# A nanobody against the helix and strand of a phage protein

The target is a phage protein, possibly one domain of a larger chain. The site combines its N-terminal strand with one face of a neighbouring helix.

Target sequence: MKLKMHTPDGSVIVESNLVTQFYPDFDSGGELTTIETVSPTGETFSVKVKHSFMQVTGALATAWSVDEKKAEGAAQ

Starting nanobody (VHH): QVQLVESGGGMVQPGGSLRLSCAASGFTINDYYMSWVRRAPGKGPEWVSVIQPGADIESYADSVEGRFTISRDNAKNTLYLQMNSLKPEDTALYYCARSKTPYSDDVDYWGQGTQVTVSS

Predicted complex (target, then binder):
Amino acid sequence: MKLKMHTPDGSVIVESNLVTQFYPDFDSGGELTTIETVSPTGETFSVKVKHSFMQVTGALATAWSVDEKKAEGAAQ
Amino acid sequence: QVQLVESGGGMVQPGGSLRLSCAASGFTINDYYMSWVRRAPGKGPEWVSVIQPGADIESYADSVEGRFTISRDNAKNTLYLQMNSLKPEDTALYYCARSKTPYSDDVDYWGQGTQVTVSS
Repeated sequence: MKLKMHTPDGSVIVESNLVTQFYPDFDSGGELTTIETVSPTGETFSVKVKHSFMQVTGALATAWSVDEKKAEGAAQ
Repeated sequence: QVQLVESGGGMVQPGGSLRLSCAASGFTINDYYMSWVRRAPGKGPEWVSVIQPGADIESYADSVEGRFTISRDNAKNTLYLQMNSLKPEDTALYYCARSKTPYSDDVDYWGQGTQVTVSS
């Protein structure tokens, strides 16, 4: 799924299937969350979102659950 | 008593717009994972969009991203789906769904659905 998240400067779209890791942003004391993604060509990107680690965890879990259900239906 | 009532469906031409509403009662929508799920004729459910409890994190299926916008109005306890640039493949029954958890198979309440038909 495509996730629209807030950034300090506006918003960003994160593709849930390209997320490789995410963690609390240490410099912000956890007010921001860093999300790392990889492009289909192998380039890595990092973005800081204005959401807590727990909020990002919930959003990614939802997106991955939906993506998995779609893949199960398409597995034939 | 929990209720979800969808409205705003109808027939539109390709390229048209519609705004769906889901009036919720018996609970506070901001506390739950709220979803729009559609079912096209002869097909299984497709999660179109999800909005996170307490946060404005919005998730979209690839087929609707950039065309559809989920939102909520906490004062009216109502969920919305703004649908722009509609295509014939968007024709479906659109349901509002509530879940306590992030998992898509943990929906505890569904609305009756509102029909969207995109046809010349």

Numbering is sequential along each chain and follows no antibody scheme. All structures and binding outcomes here are computational estimates, not measurements.

In the starting model, binder E58 and Y60 pair through their backbones with K4 and K2 of the target strand. CDR2 lies between strand and helix, while CDR3 and framework W47 cover the helix from target G58 to K69.

## CDR2 and CDR3 along the helix

The first variant changes Q to V at position 52 and I to S at position 57, and the calculation strongly disfavors it. Both sit in CDR2. Binder Q52 hydrogen-bonds to the backbone of target A59, and binder I57 nestles among target M5, H51, Q55 and A59. With the amide and the hydrophobic side chain both replaced, no reliable complex is predicted, and the blame cannot be divided.

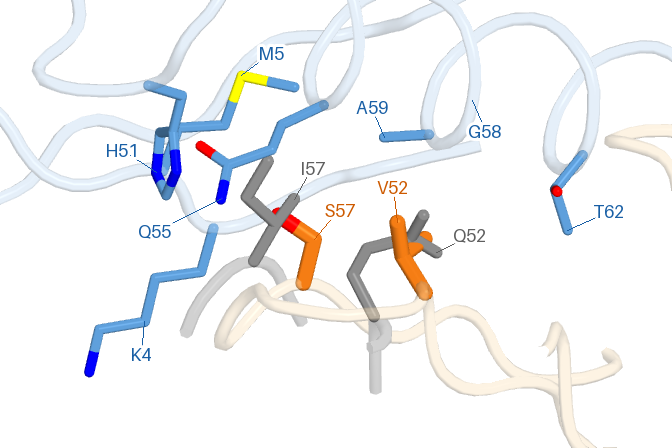
Q to V at position 52 and I to S at position 57, with old side chains gray, new ones orange, and target residues including M5, Q55 and A59 blue. The close-ups each come from a single predicted structure, whose polar contacts are dashed; the text counts only contacts that most of the models share.

In CDR3, Y to D at position 103 with S to L at position 104 is neither favored nor disfavored, so the starting design remains the current lead. Either residue at binder position 103 only grazes target S65. Leucine gives up the serine's side-chain hydrogen bond to target S65 but keeps the backbone bond and the contact with target V66, suggesting that the hydroxyl is dispensable.

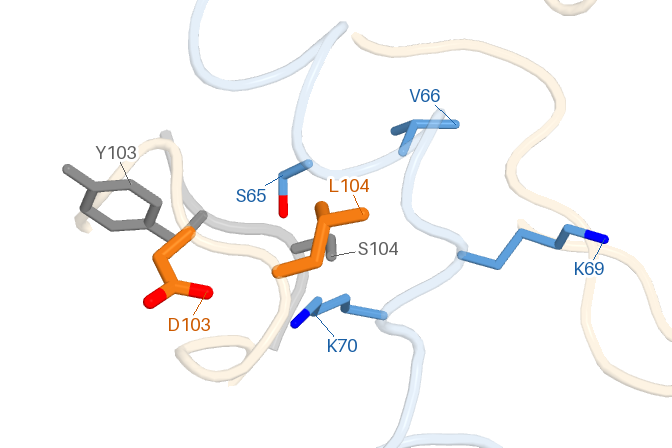
Y to D at position 103 and S to L at position 104, beside target S65, V66 and K69.

Q to A at position 52, on its own, is strongly disfavored. A methyl group cannot replace the amide's hydrogen bond to target A59, and the nanobody has no dependable placement. That polar link probably helps fix CDR2 on the helix.

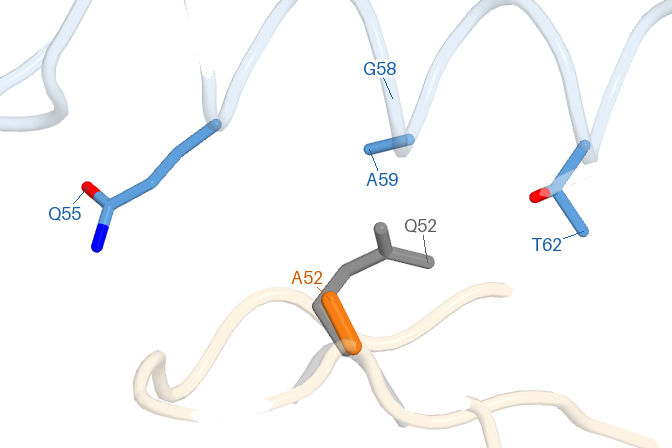
Q to A at position 52, facing target Q55, G58 and A59.

The calculation favors A to D at position 55 with D to S at position 56, and this variant becomes the current lead. Where alanine simply rested against target Q55, binder D55 hydrogen-bonds to it and to target H51. Binder S56 turns a packing contact with target H6 into a hydrogen bond. Nearby, binder Q52 gains a bond to the backbone of target Q55, and binder I57 reaches target L3 and V56. Better polar pairing seems to outweigh the lost salt bridge between binder D62 and target K2, though neither mutation can take sole credit.

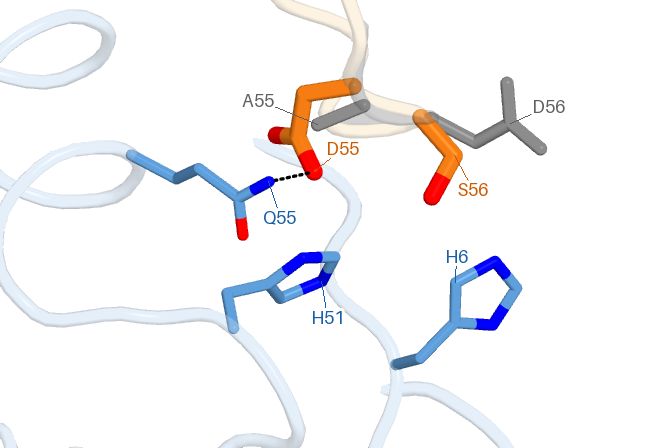
A to D at position 55 and D to S at position 56, with target H6, H51 and Q55.

On this new background, Q to A at position 52 is disfavored. Alanine makes no consistent contact, so the bonds to the backbone of target Q55 and A59 vanish, and binder S56 also lets go of target H6. A complex is still predicted this time, perhaps because binder D55 helps hold the loop.

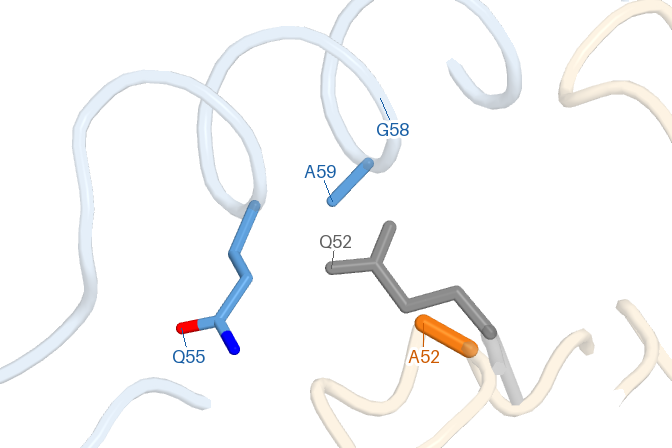
Q to A at position 52, near target Q55, G58 and A59.

## The groove beside the strand and the helix face

Combining I to F at position 57 with S to R at position 59 is strongly disfavored by the calculation. Binder I57 occupies a largely nonpolar groove lined by target L3, M5, V56 and A59, and binder S59 lies against target M1. Both replacements are bigger, and arginine adds a charge. Crowding is plausible, but there is no trustworthy complex in which to check it.

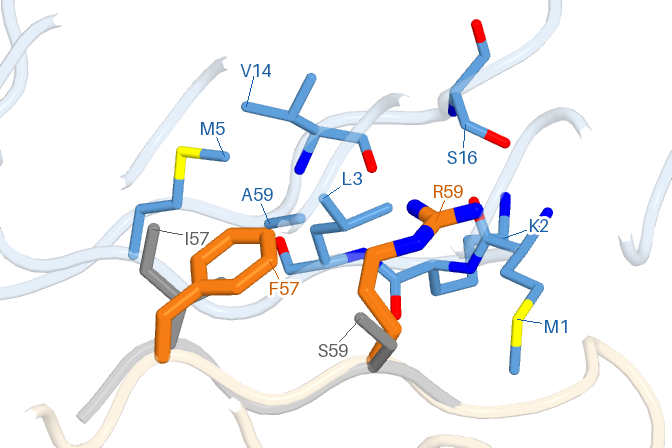
I to F at position 57 and S to R at position 59, overlaid on the earlier design's pose near target M1, L3, M5 and A59.

A variant with P to T at position 102 and D to Y at position 105 is disfavored. In CDR3, binder P102 sits on target A61 and T62, with a backbone hydrogen bond to the latter, whereas threonine only brushes the helix. Tyrosine finds target A61 and S65 and makes a backbone bond to target K69, but forfeits the aspartate's salt bridge to that lysine. Binder Q52 also loses target A59. The new contacts apparently do not repay these losses.

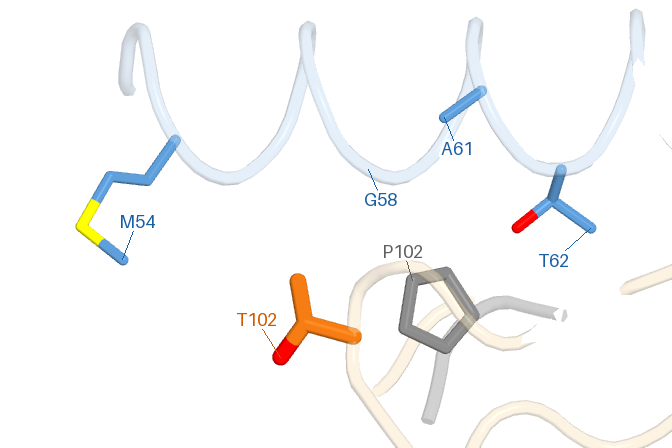
P to T at position 102, over target G58, A61 and T62.

The calculation disfavors I to V at position 57. Valine, just one carbon smaller, keeps target M5, H51 and A59 but no longer reaches target L3, Q55 or V56. Binder Q52 and D55 lose hydrogen bonds as well, which suggests that filling the groove also positions the polar residues around it.

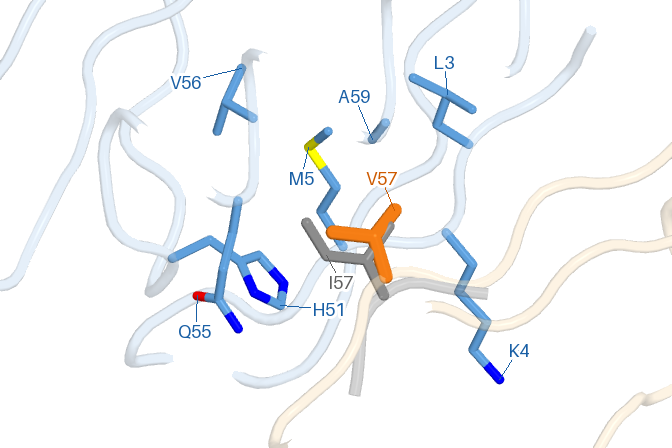
I to V at position 57, among target L3, M5, H51, V56 and A59.

## Around target Q55 and along the helix

Changing Q to Y at position 52 is strongly disfavored, and the model settles on no convincing complex. Tyrosine can form hydrogen bonds, but its rigid ring is probably too large for the space where glutamine meets the backbone of target Q55 and A59.

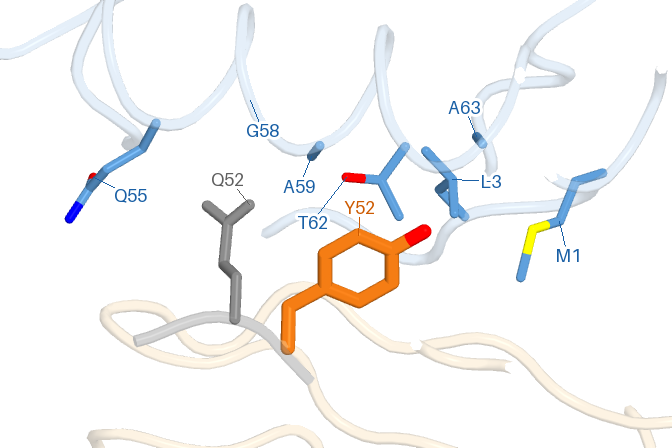
Q to Y at position 52, with target Q55, A59, T62 and A63.

Changing Q to N at position 52 is favored, and the mutation joins the current lead. Asparagine keeps the amide on a shorter stem. It retains the bond to the backbone of target Q55 and trades the one to target A59 for a bond to the side chain of target Q55. The backbone of binder P53 now bonds to that glutamine too, although binder D55 stops doing so, and the salt bridge from binder D62 to target K2 returns. The shorter reach may let the loop sit more snugly on the helix.

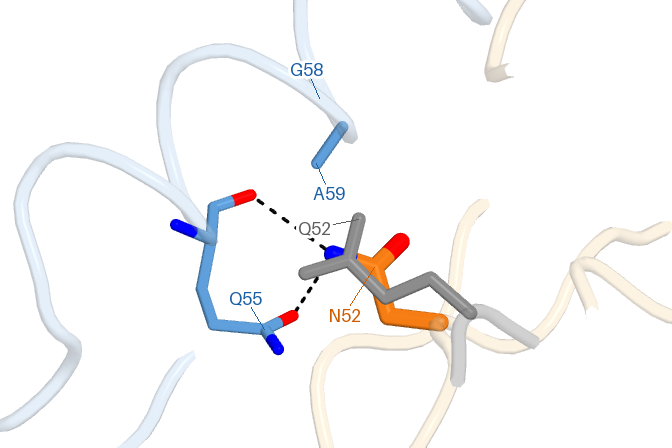
Q to N at position 52, beside target Q55, G58 and A59.

The calculation strongly disfavors N to Q at position 52 together with P to L at position 102. Glutamine loses the side-chain bond to target Q55, and the bond from binder P53 goes with it. Leucine keeps the backbone bond to target T62 but lacks proline's close fit against target A61 and T62. CDR3 picks up other contacts, yet these seem insufficient when both loops are disturbed.

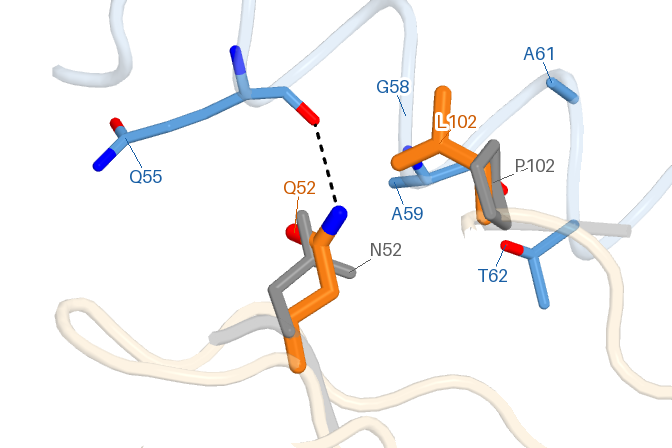
N to Q at position 52 and P to L at position 102, along target Q55, G58, A61 and T62.

S to P at position 104 with V to N at position 107 is favored, and both mutations pass into the current lead. Proline gives up the serine's hydrogen bonds to target S65 and instead lies across target S65, V66 and K69, while binder Y103 gains contact with target A61. Binder position 107 has no lasting contact before or after. A ring that covers the helix and stiffens CDR3 is a reasonable explanation, but an indirect effect of the asparagine cannot be excluded.

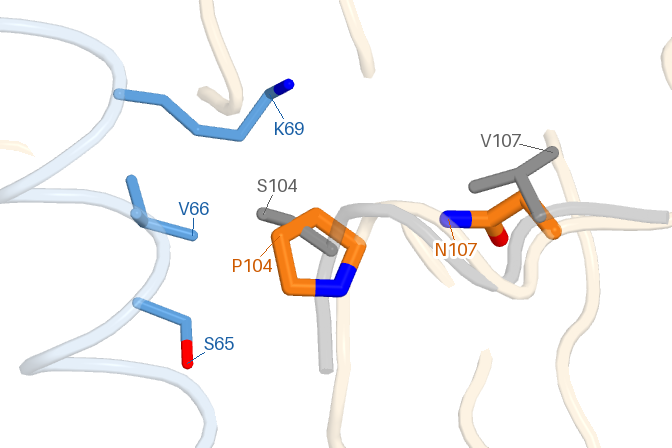
S to P at position 104 and V to N at position 107, with target S65, V66 and K69.

## The strand side of CDR2

I to T at position 57 is strongly disfavored by the calculation. Threonine is branched like isoleucine, but it is smaller and would bring a hydroxyl toward target M5, V56 and A59. No reliable complex emerges. Since the similarly sized valine kept one on an earlier lead, polarity probably adds to the cost of lost volume.

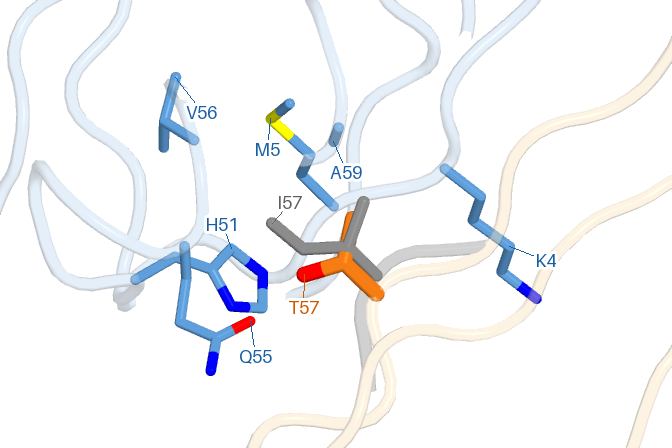
I to T at position 57, overlaid on the earlier design's pose among target M5, H51, V56 and A59.

The calculation also strongly disfavors S to W at position 59. The serine rests on target M1, between binder E58 and Y60, whose backbones pair with the target strand. With tryptophan the nanobody cannot be placed with confidence. Lack of room is the likely cause, and would fit the earlier variant carrying arginine here.

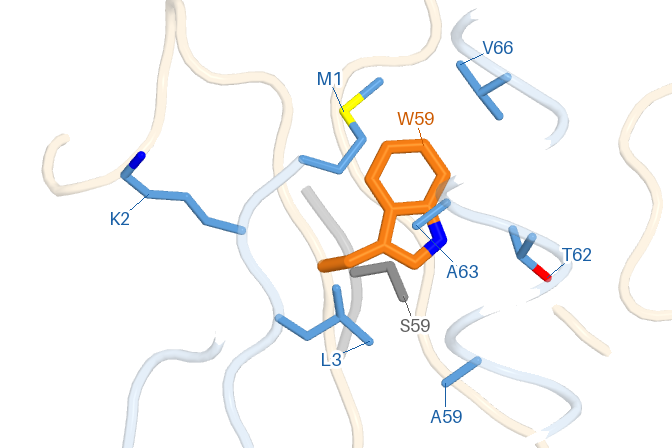
S to W at position 59, near target M1, L3, T62 and V66.

With S to D at position 56, the calculation shows no real preference, and the current lead keeps serine. The hydrogen bond to target H6 gives way to glancing contacts with target K4 and H6. That bond thus appears to matter little, hinting that binder D55 supplied more of the earlier paired gain.

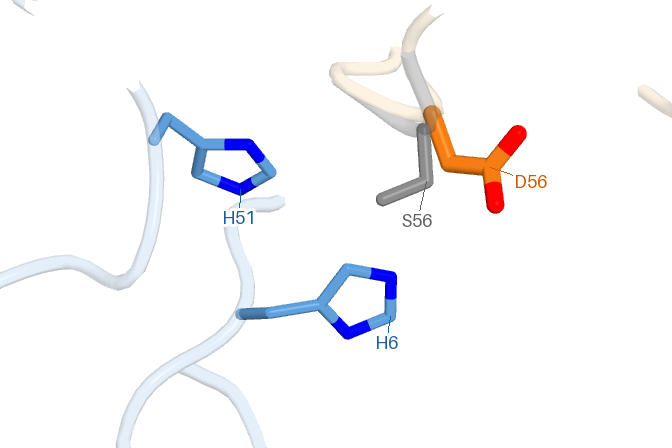
S to D at position 56, beside target H6 and H51.

## Target H51 and the adjoining helix

Taken alone, N to Q at position 52 is disfavored. Glutamine lies against target Q55 and A59 and still bonds to the helix backbone, but the side chain of target Q55 loses its bonds to binder positions 52 and 53. Binder Y33 also leaves target G58. Both residues are amides, so the difference points to length.

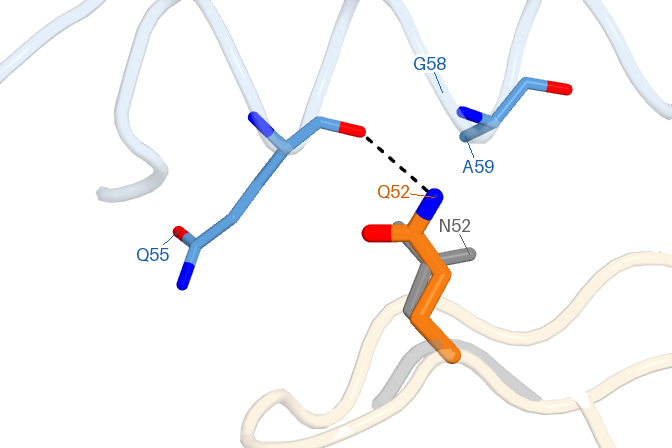
N to Q at position 52, facing target Q55, G58 and A59.

Pairing N to Q at position 52 with D to S at position 55 is likewise disfavored. The same bonds to target Q55 disappear, and serine, though still touching that residue, loses the aspartate's hydrogen bond and packing with target H51. Because the glutamine is disfavored by itself, the serine's own cost is unclear.

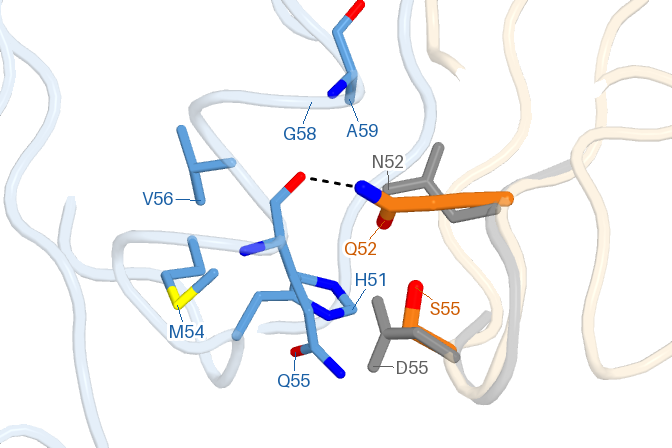
N to Q at position 52 and D to S at position 55, with target H51, Q55 and A59.

D to T at position 55 with P to L at position 102 is strongly disfavored by the calculation. Threonine preserves the hydrogen bond to target H51 but not the packing against it. Leucine again fails to lie on target A61 and T62, and binder N52 and P53 lose their bonds to target Q55. Both variants containing this leucine fare very poorly, which casts suspicion on it, although it is never tested alone.

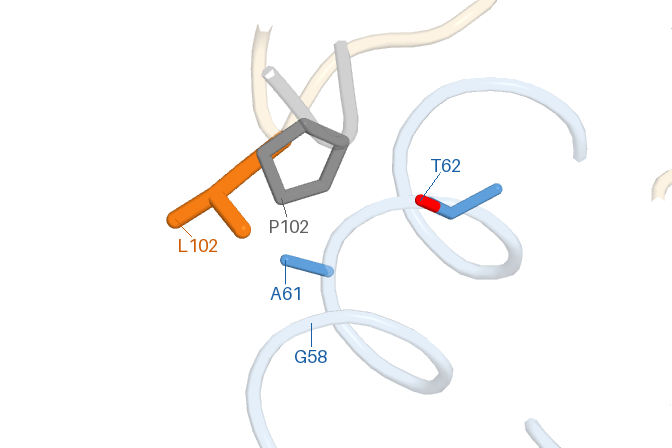
P to L at position 102, over target G58, A61 and T62.

## The whole interface

The best design carries Q to N at position 52, A to D at position 55, D to S at position 56, S to P at position 104 and V to N at position 107. The calculation strongly favors it over the start and predicts its interface with confidence.

Final sequence: QVQLVESGGGMVQPGGSLRLSCAASGFTINDYYMSWVRRAPGKGPEWVSVINPGDSIESYADSVEGRFTISRDNAKNTLYLQMNSLKPEDTALYYCARSKTPYPDDNDYWGQGTQVTVSS

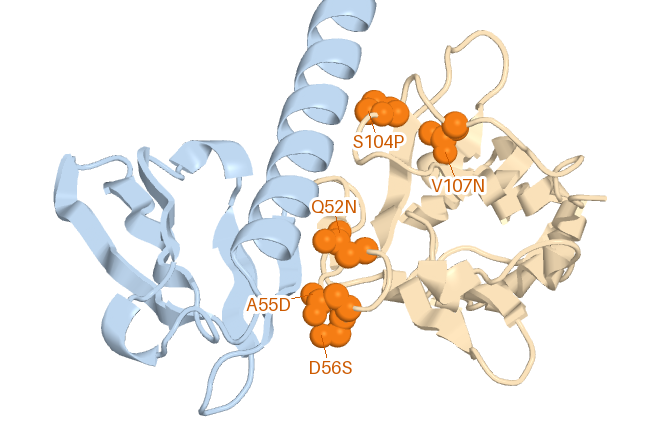
The whole final complex, with the target pale blue, the binder pale orange and the side chains that differ from the start as orange spheres.

The predictions favor a binder that pairs its backbone with the target strand, fills the adjoining groove, and offers short polar groups to target H51 and Q55. The clearest preferences are in CDR2: isoleucine at binder position 57, an amide at 52, with asparagine ahead of glutamine, and a small residue such as serine at 59. Paired mutations give less direct support to aspartate at binder position 55, prolines at 102 and 104 against the helix, and an acid at 105 facing target K69. Binder positions 56 and 103 look more tolerant.

On the binder, the predictions argue against smaller or polar residues at 57, bulk at 59, and either a methyl stub or an aromatic ring at 52, and they suggest leaving the proline at 102 in place.